A leucine on one of the target's helices lay at the heart of this site, with a glutamate and a lysine about a turn further along. The target was a helix-turn-helix protein from Nitrospirillum amazonense, possibly a single domain of it, and the binder was a nanobody, numbered here sequentially along its chain.

The target sequence: MIVSPRQIRAARGLLGWTRTELADRAVLSVTTVADIERNDVNPRASTLSAVILTLEKAGIEFLRADASGKGEGVRLTRHDL

The starting nanobody: QVQLQESGGGLVQAGGSLRVSCAASGRTSSIALVAWFRQAPGKEREFLAAMLKSGITVYGDSVRGRFTISRDYAKNSVDLQLDGLRPEDTAVYYCAAITLDGPSGMPPENFYWGQGTQVTVSS

Backbone model:
């Protein structure tokens, strides 16, 4: 499954995080997070893994676009937040 | 609390294939990510691929299309299939894990490391 920059931006939005907060938790620079979200550079795989891991540890579930005819998406699995 | 053991390394001819396996023990339910790295003598450790608990996979550019990360539920392992091997793929292959309750990010000190398995590709 491939995670898109749109899904990353949406996931951060669901958590209510700034780019700075995501960057701090992923141990990356804010510039690096911005580059990933803009989709105008090809990020290093380890950098992308750190962002995805950080979002999943915070309760994000990334959703694929095929299985049931539904489009790609994200959801927050921690309902009582 | 998490221990990792690599296996499946060895000697193979160029163009050949090999499967390396990462068996985890201890608090395995706490594993958030398993990654594969390699290190050739005199070089920095190189990220190859990662498998997240959710099943999301990420691949390094140097190995995209040649290496495949997967879970083997029968062996309770995270495996890396190495296809189209070249002499420059010769290295020690390490698996590593990050836990859900561990530190943030992916710096090397956040990982539990295996001891490595040698892969040697002859011409």
């Amino acid at each position: 499954m491939i995670v898109s920059p749109r899904q990353i931006r949406a996931a951060r939005g669901l958590l209510g995080w700034t780019r700075t907060e995501l960057a701090d938790r992923a141990v990356l620079s804010v510039t690096t997070v911005a580059d990933i979200e803009r989709n105008d550079v090809n990020p290093r795989a380890s950098t992308l893994s750190a962002v995805i891991l950080t979002l999943e540890k915070a309760g994000i579930e990334f959703l694929r676009a095929d299985a049931s005819g539904k489009g790609e998406g994200v959801r927050l699995t921690r309902h009582d937040l | 609390q998490v221990q990792l053991q690599e296996s499946g390394g060895g000697l193979v001819q160029a163009g050949g294939s090999l499967r390396v396996s990462c068996a985890a023990s201890g608090r395995t339910s706490s594993i958030a990510l398993v990654a594969w790295f390699r290190q050739a003598p005199g070089k920095e450790r190189e990220f190859l691929a990662a498998m997240l608990k959710s099943g999301i996979t990420v691949y390094g550019d140097s190995v995209r299309g040649r290496f495949t990360i997967s879970r083997d539920y029968a062996k309770n392992s995270v495996d890396l299939q190495l296809d189209g091997l070249r002499p420059e793929d010769t290295a020690v292959y390490y698996c590593a894990a990050i836990t859900l309750d561990g530190p943030s990010g992916m710096p090397p000190e956040n990982f539990y490391w295996g001891q490595g398995t040698q892969v040697t590709v002859s011409s």

The structures were all computed, so every effect on binding is a prediction and none a measurement.

That leucine, the target's Leu53, was initially covered by the binder's Leu33 from CDR1, Leu52 from CDR2 and Ile98 from CDR3. The rest of CDR2 reached the target's Glu56 and a largely hydrophobic patch around Ile52, while the CDR3 backbone hydrogen-bonded to the target's Lys57. This design was the first baseline, the running best against which each round was judged.

The first round tried A32S in CDR1, and the design became far less likely to bind, by the model. Alanine had only grazed the target's Leu53, and with serine no reliable binding arrangement emerged. A hydroxyl may be unwelcome beside that leucine, though so faint a contact hardly explains the size of the loss.

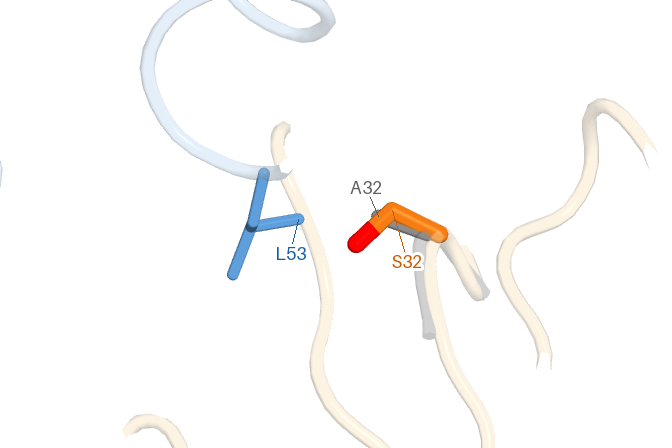
A32S is overlaid on the earlier pose near the target's Leu53, with the old side chain gray, the new one orange and target residues blue. Here and below, any dashes link polar atoms that lie close in one sampled model; a bond that most other predictions lack is treated as absent in the text.

P108D, in CDR3, gave a much poorer predicted binder. The proline had no lasting contact with the target, yet the aspartate variant could not be placed with confidence. Perhaps the rigid ring had been supporting the loop's shape.

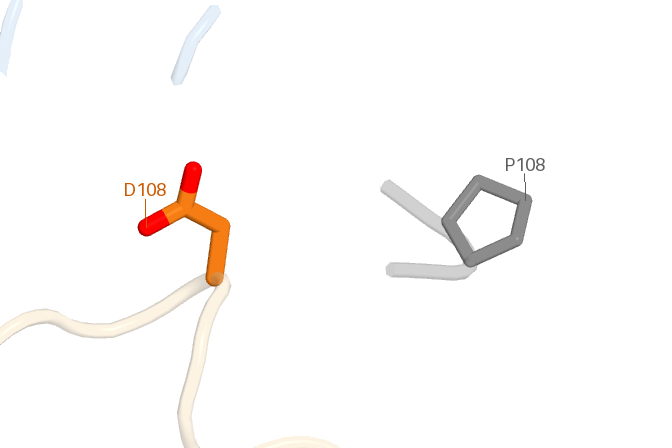
P108D is overlaid on the earlier pose, with no target residue near enough to draw.

Round three paired A32S with V58L in CDR2, and the predicted effect was strongly negative. Valine had rested against the target's Ala45, but the variant had no dependable pose. Since A32S alone had done similar damage, this said little about the leucine.

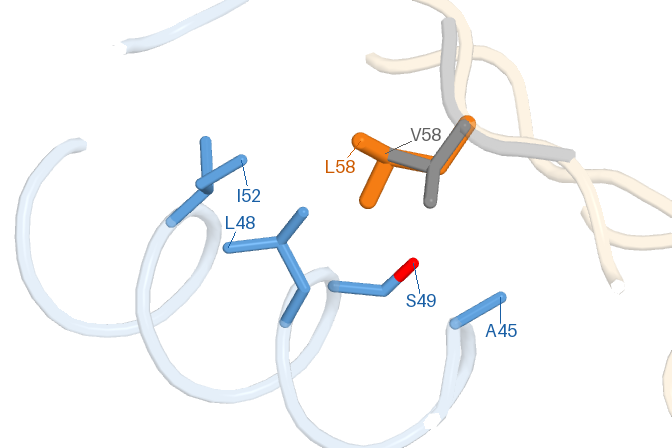
V58L is overlaid on the earlier pose beside the target's Ala45, Leu48, Ser49 and Ile52.

With L52R in CDR2, the modelled interaction got much weaker. Leucine had lain against the target's Ile52 and Leu53, and arginine left the complex uncertain. Those hydrocarbon side chains probably offered nothing to compensate for burying a charge.

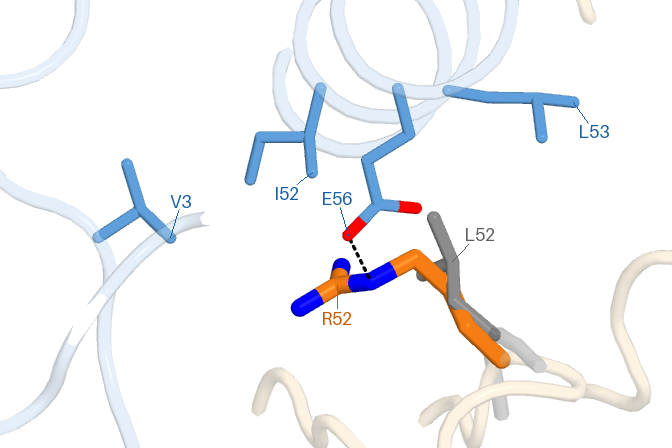
L52R is shown with the target's Val3, Ile52, Leu53 and Glu56.

Next came G105N in CDR3, which was expected to be a weaker binder. Glycine had brushed the target's Arg25, Ala26, Val27 and Leu53. Asparagine hydrogen-bonded to the backbone of Ala26 and Val27 and leaned on Ala50, and the binder's Thr57, Asp61 and Ser104 also gained contacts. However, its Ile98 came off the target's Leu53 and its Met106 off Ala50. The additions apparently did not repay that lost hydrophobic packing.

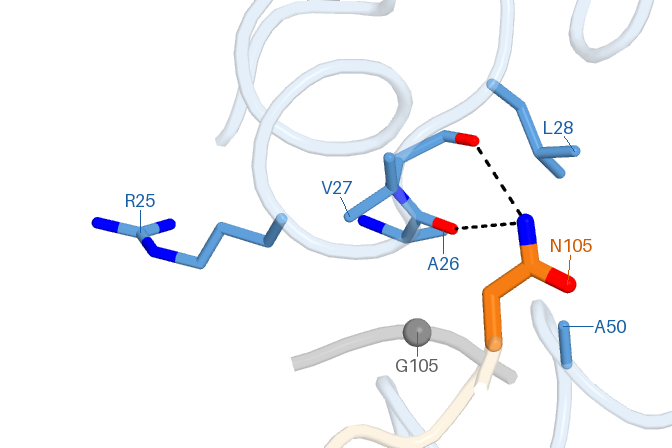
G105N is shown with the target's Arg25, Ala26, Val27, Leu28 and Ala50.

G102W, in the same loop, made binding far less likely in the model. The glycine backbone had hydrogen-bonded to the target's Lys57, whereas tryptophan yielded no trustworthy pose. The loop may have needed glycine's small size or conformational freedom here.

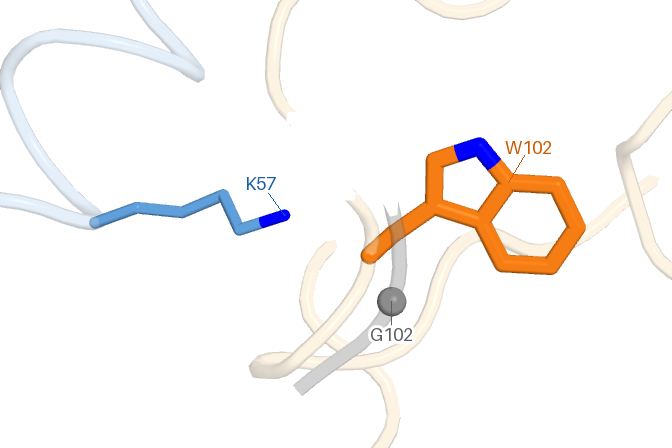
G102W is overlaid on the earlier pose next to the target's Lys57.

Round seven combined A32S with Y59H in CDR2 and produced a far poorer predicted binder. The original alanine and tyrosine had only skimmed the target's Leu53 and Ala45, respectively. Again the model found no convincing complex, and A32S was enough to account for that.

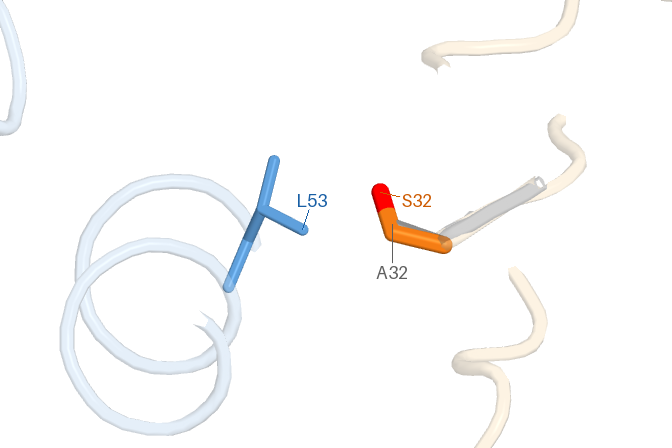
A32S is overlaid on the earlier pose alongside the target's Leu53.

For S104I in CDR3, the predicted effect was large and negative. Serine had made glancing contact with the target's Arg25 and Val27, and the isoleucine variant had no settled pose. A bigger, branched side chain may have crowded this edge of the site.

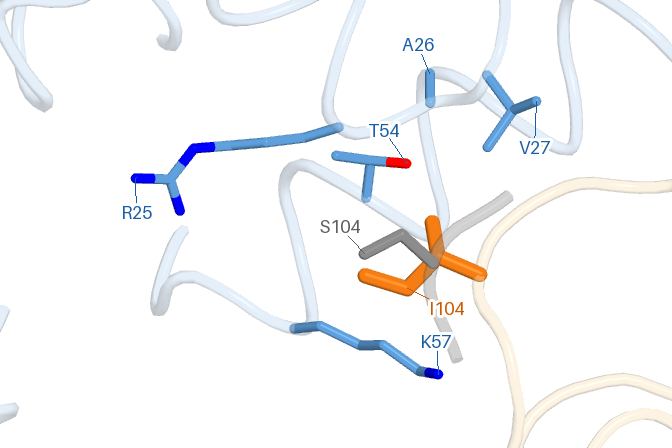
S104I is shown with the target's Arg25, Ala26, Val27, Thr54 and Lys57.

I56L in CDR2 and G102L in CDR3 together weakened the modelled interaction severely. Isoleucine had nestled among the target's Met1, Val3, Ile52 and Phe62, while glycine had bonded to Lys57. No reliable pose remained. Replacing that glycine had been costly before, but either mutation could have been responsible.

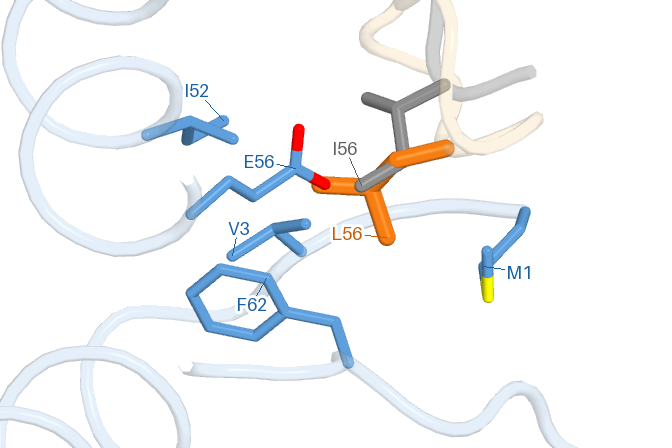
I56L is shown with the target's Met1, Val3, Ile52, Glu56 and Phe62.

Round ten put S104W and G105Y into CDR3, and the result was expected to be a much weaker binder. Both small residues had sat lightly against the target's Arg25 and Val27, and the aromatic pair could not be positioned confidently. Crowding was plausible, as enlarging either position alone had also hurt.

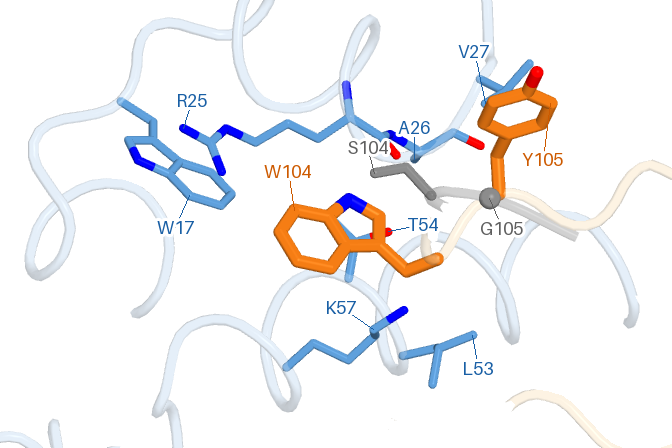
S104W and G105Y are overlaid on the earlier pose among the target's Trp17, Arg25, Ala26, Val27, Leu53, Thr54 and Lys57.

With P107K in CDR3, the modelled interaction got stronger. Proline had made no consistent contact, and lysine only just reached the target's Val27, while the binder's Gly102 lost its bond to Lys57. These contacts did not explain the gain, although removing the ring may have let the loop settle differently. P107K was carried forward in the new baseline.

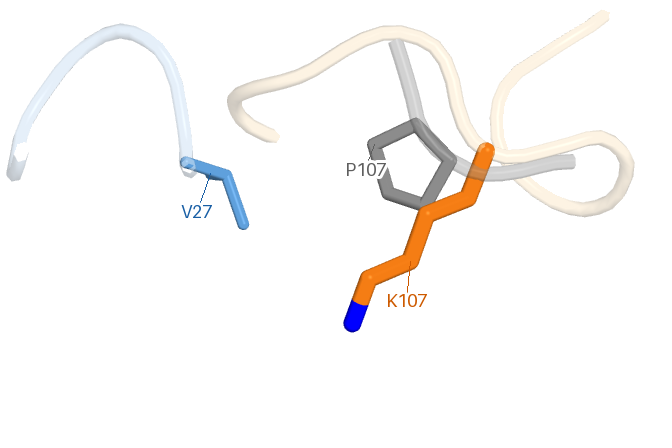
P107K is shown with the target's Val27.

S54P, in CDR2, was a poorer predicted binder than this baseline. Serine had hydrogen-bonded to the target's Glu56, but proline, which has no donor, merely brushed Glu56 and Phe62. The binder's Leu52 also lost the packing it had in the baseline against Glu56. Its Thr57 gained a backbone bond to the target's Met1, which seemingly could not replace the hold on the glutamate.

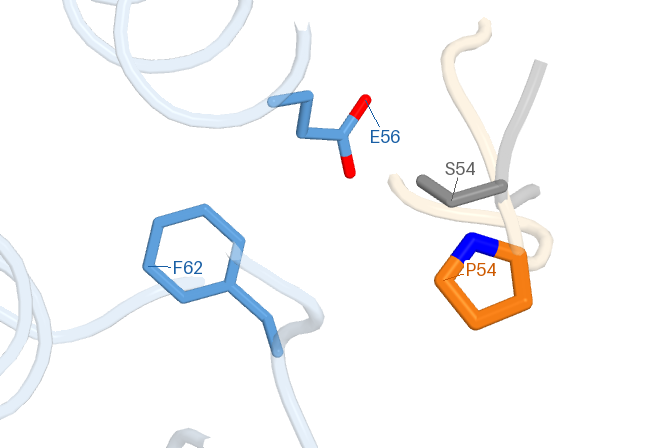
S54P is shown with the target's Glu56 and Phe62.

Round thirteen brought L52W and K107N, and by the model the design was much less likely to bind. Leucine had covered the target's Ile52, Leu53 and Glu56. Tryptophan lay against Ser49, Ile52 and Glu56 and hydrogen-bonded to the glutamate, but left Leu53. Asparagine lost the lysine's faint touch on the target's Val27, while the binder's Gly55 and Thr57 formed backbone bonds to Met1. Both leaving Leu53 and giving up the lysine could have contributed.

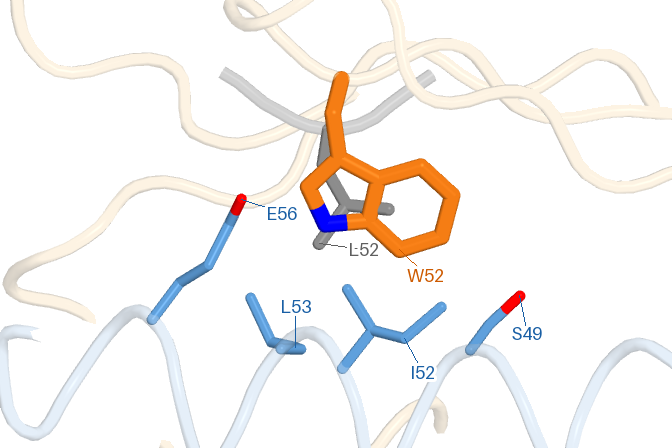
L52W is shown with the target's Ser49, Ile52, Leu53 and Glu56.

The predicted effect of V58K was heavily negative. In the baseline, valine sat against the target's Ala45 and Leu48, and with lysine the pose became uncertain. This looked like another nonpolar spot unable to accommodate a charge.

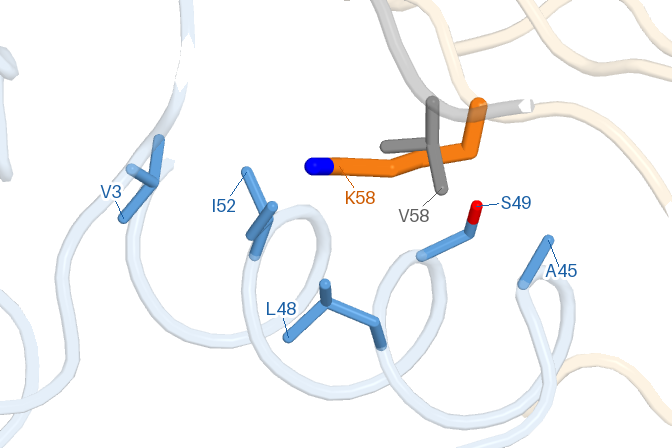
V58K is shown with the target's Val3, Ala45, Leu48, Ser49 and Ile52.

L52P with Y59D was expected to bind far more weakly. Proline kept the target's Ile52 but let go of Leu53 and Glu56, and aspartate grazed Ala45 much as tyrosine had. The binder's Ile56 traded the target's Ile52 for Ile2, and its Asp61 lost a hydrogen bond to Asn42, although Gly102 regained Lys57. Thinner CDR2 packing was a plausible cause, but the mutations were not tested separately.

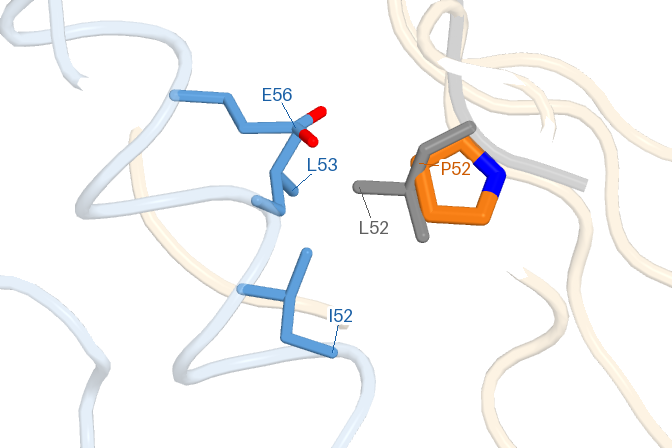
L52P is shown with the target's Ile52, Leu53 and Glu56.

Round sixteen joined I56Y to S104W, and the modelled interaction became far weaker. Tyrosine kept the target's Ile52 but exchanged Val3 and Phe62 for Met1 and Leu48. Tryptophan, where serine had hardly made contact, spread over the target's Arg25, Thr54, Lys57 and Ala58, and other CDR3 residues gained contacts too. Meanwhile, the binder's framework Phe47 lost the target's Ala45 and Ser46, and its Leu52 lost Glu56. The added bulk may have tipped the nanobody off its seat.

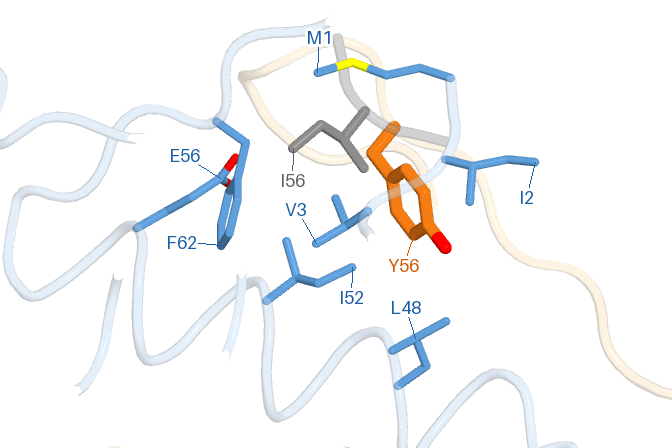
I56Y is shown with the target's Met1, Ile2, Val3, Leu48, Ile52, Glu56 and Phe62.

L52F left predicted binding essentially unchanged. Like leucine, phenylalanine covered the target's Ile52 and Leu53, though it traded Glu56 for Ser49. The binder's Thr57 and Gly102 gained backbone bonds to the target's Met1 and Lys57. Keeping nonpolar contact with both Ile52 and Leu53 may have been why the ring was tolerated. The baseline retained leucine.

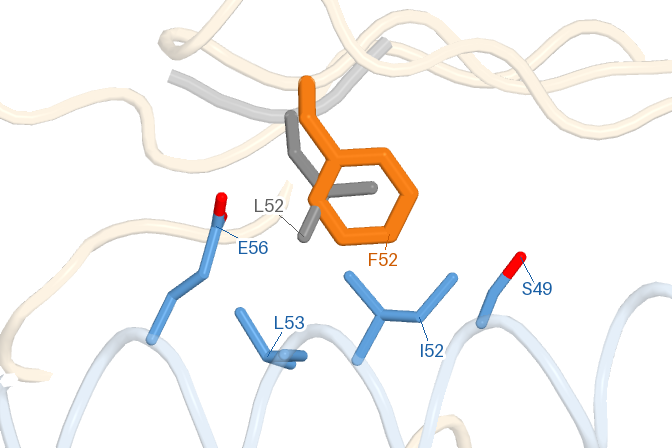
L52F is shown with the target's Ser49, Ile52, Leu53 and Glu56.

Round eighteen combined V58L and Y59H, giving a better predicted binder. Valine had touched the target's Ala45 and Leu48, whereas the longer leucine reached Leu48, Ser49 and Ile52. Histidine, like tyrosine, only skimmed Ala45. The binder's Met106 added contact with the target's Leu53, and Gly102 recovered its bond to Lys57. Fuller hydrophobic packing was a reasonable explanation, but the credit belonged to the pair. Each had previously appeared only alongside A32S, which could have masked a benefit. Both were kept.

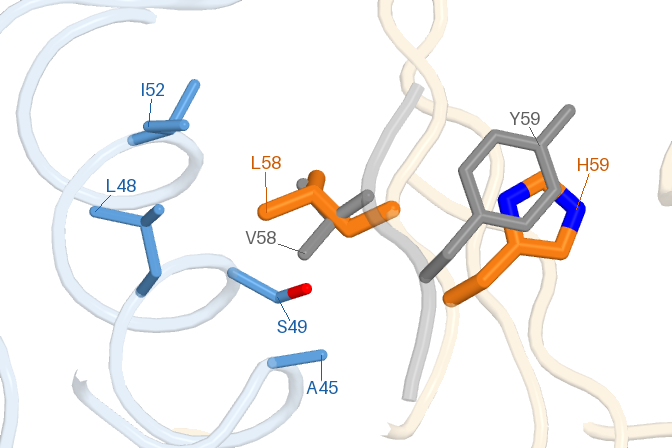
V58L and Y59H are shown with the target's Ala45, Leu48, Ser49 and Ile52.

That design, carrying V58L, Y59H and P107K, was the best overall. It had a confidently modelled interface and was expected to be a much stronger binder than the start.

Its sequence: QVQLQESGGGLVQAGGSLRVSCAASGRTSSIALVAWFRQAPGKEREFLAAMLKSGITLHGDSVRGRFTISRDYAKNSVDLQLDGLRPEDTAVYYCAAITLDGPSGMKPENFYWGQGTQVTVSS

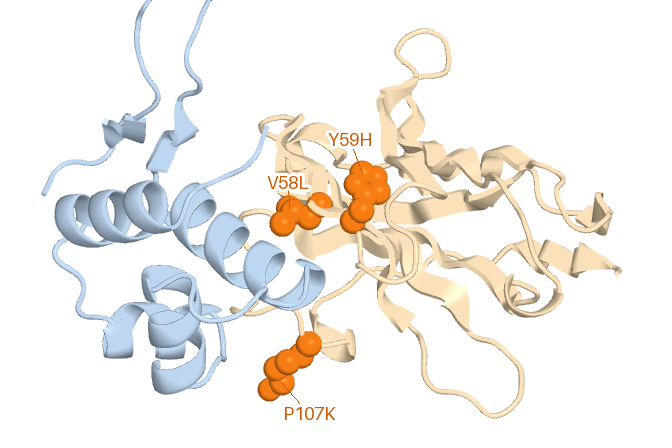
The final complex is shown with the target pale blue, the binder pale orange and the side chains that differ from the start as orange spheres.

For this target, the predictions favored a snug hydrophobic cover over the helix. The binder's Leu33, Leu52, Ile98 and Met106 gathered around the target's Leu53, with phenylalanine also acceptable at binder position 52. The binder's Ile56 met the target's Met1, Val3, Ile52 and Phe62, its Leu58 lay along Leu48, Ser49 and Ile52, and its Phe47 covered Ala45 and Ser46. At the rim, the model preferred a hydrogen-bond donor, Ser54, facing the target's Glu56, along with Lys107 and, in company with Leu58, His59.

The predictions also favored keeping the binder's Ala32, Gly102, Ser104 and Gly105 small and unchanged, and retaining Pro108. They argued against positive charge at binder positions 52 and 58, against proline at 54, and against extra hydrogen bonds or bulk that came at the expense of the existing hydrophobic packing.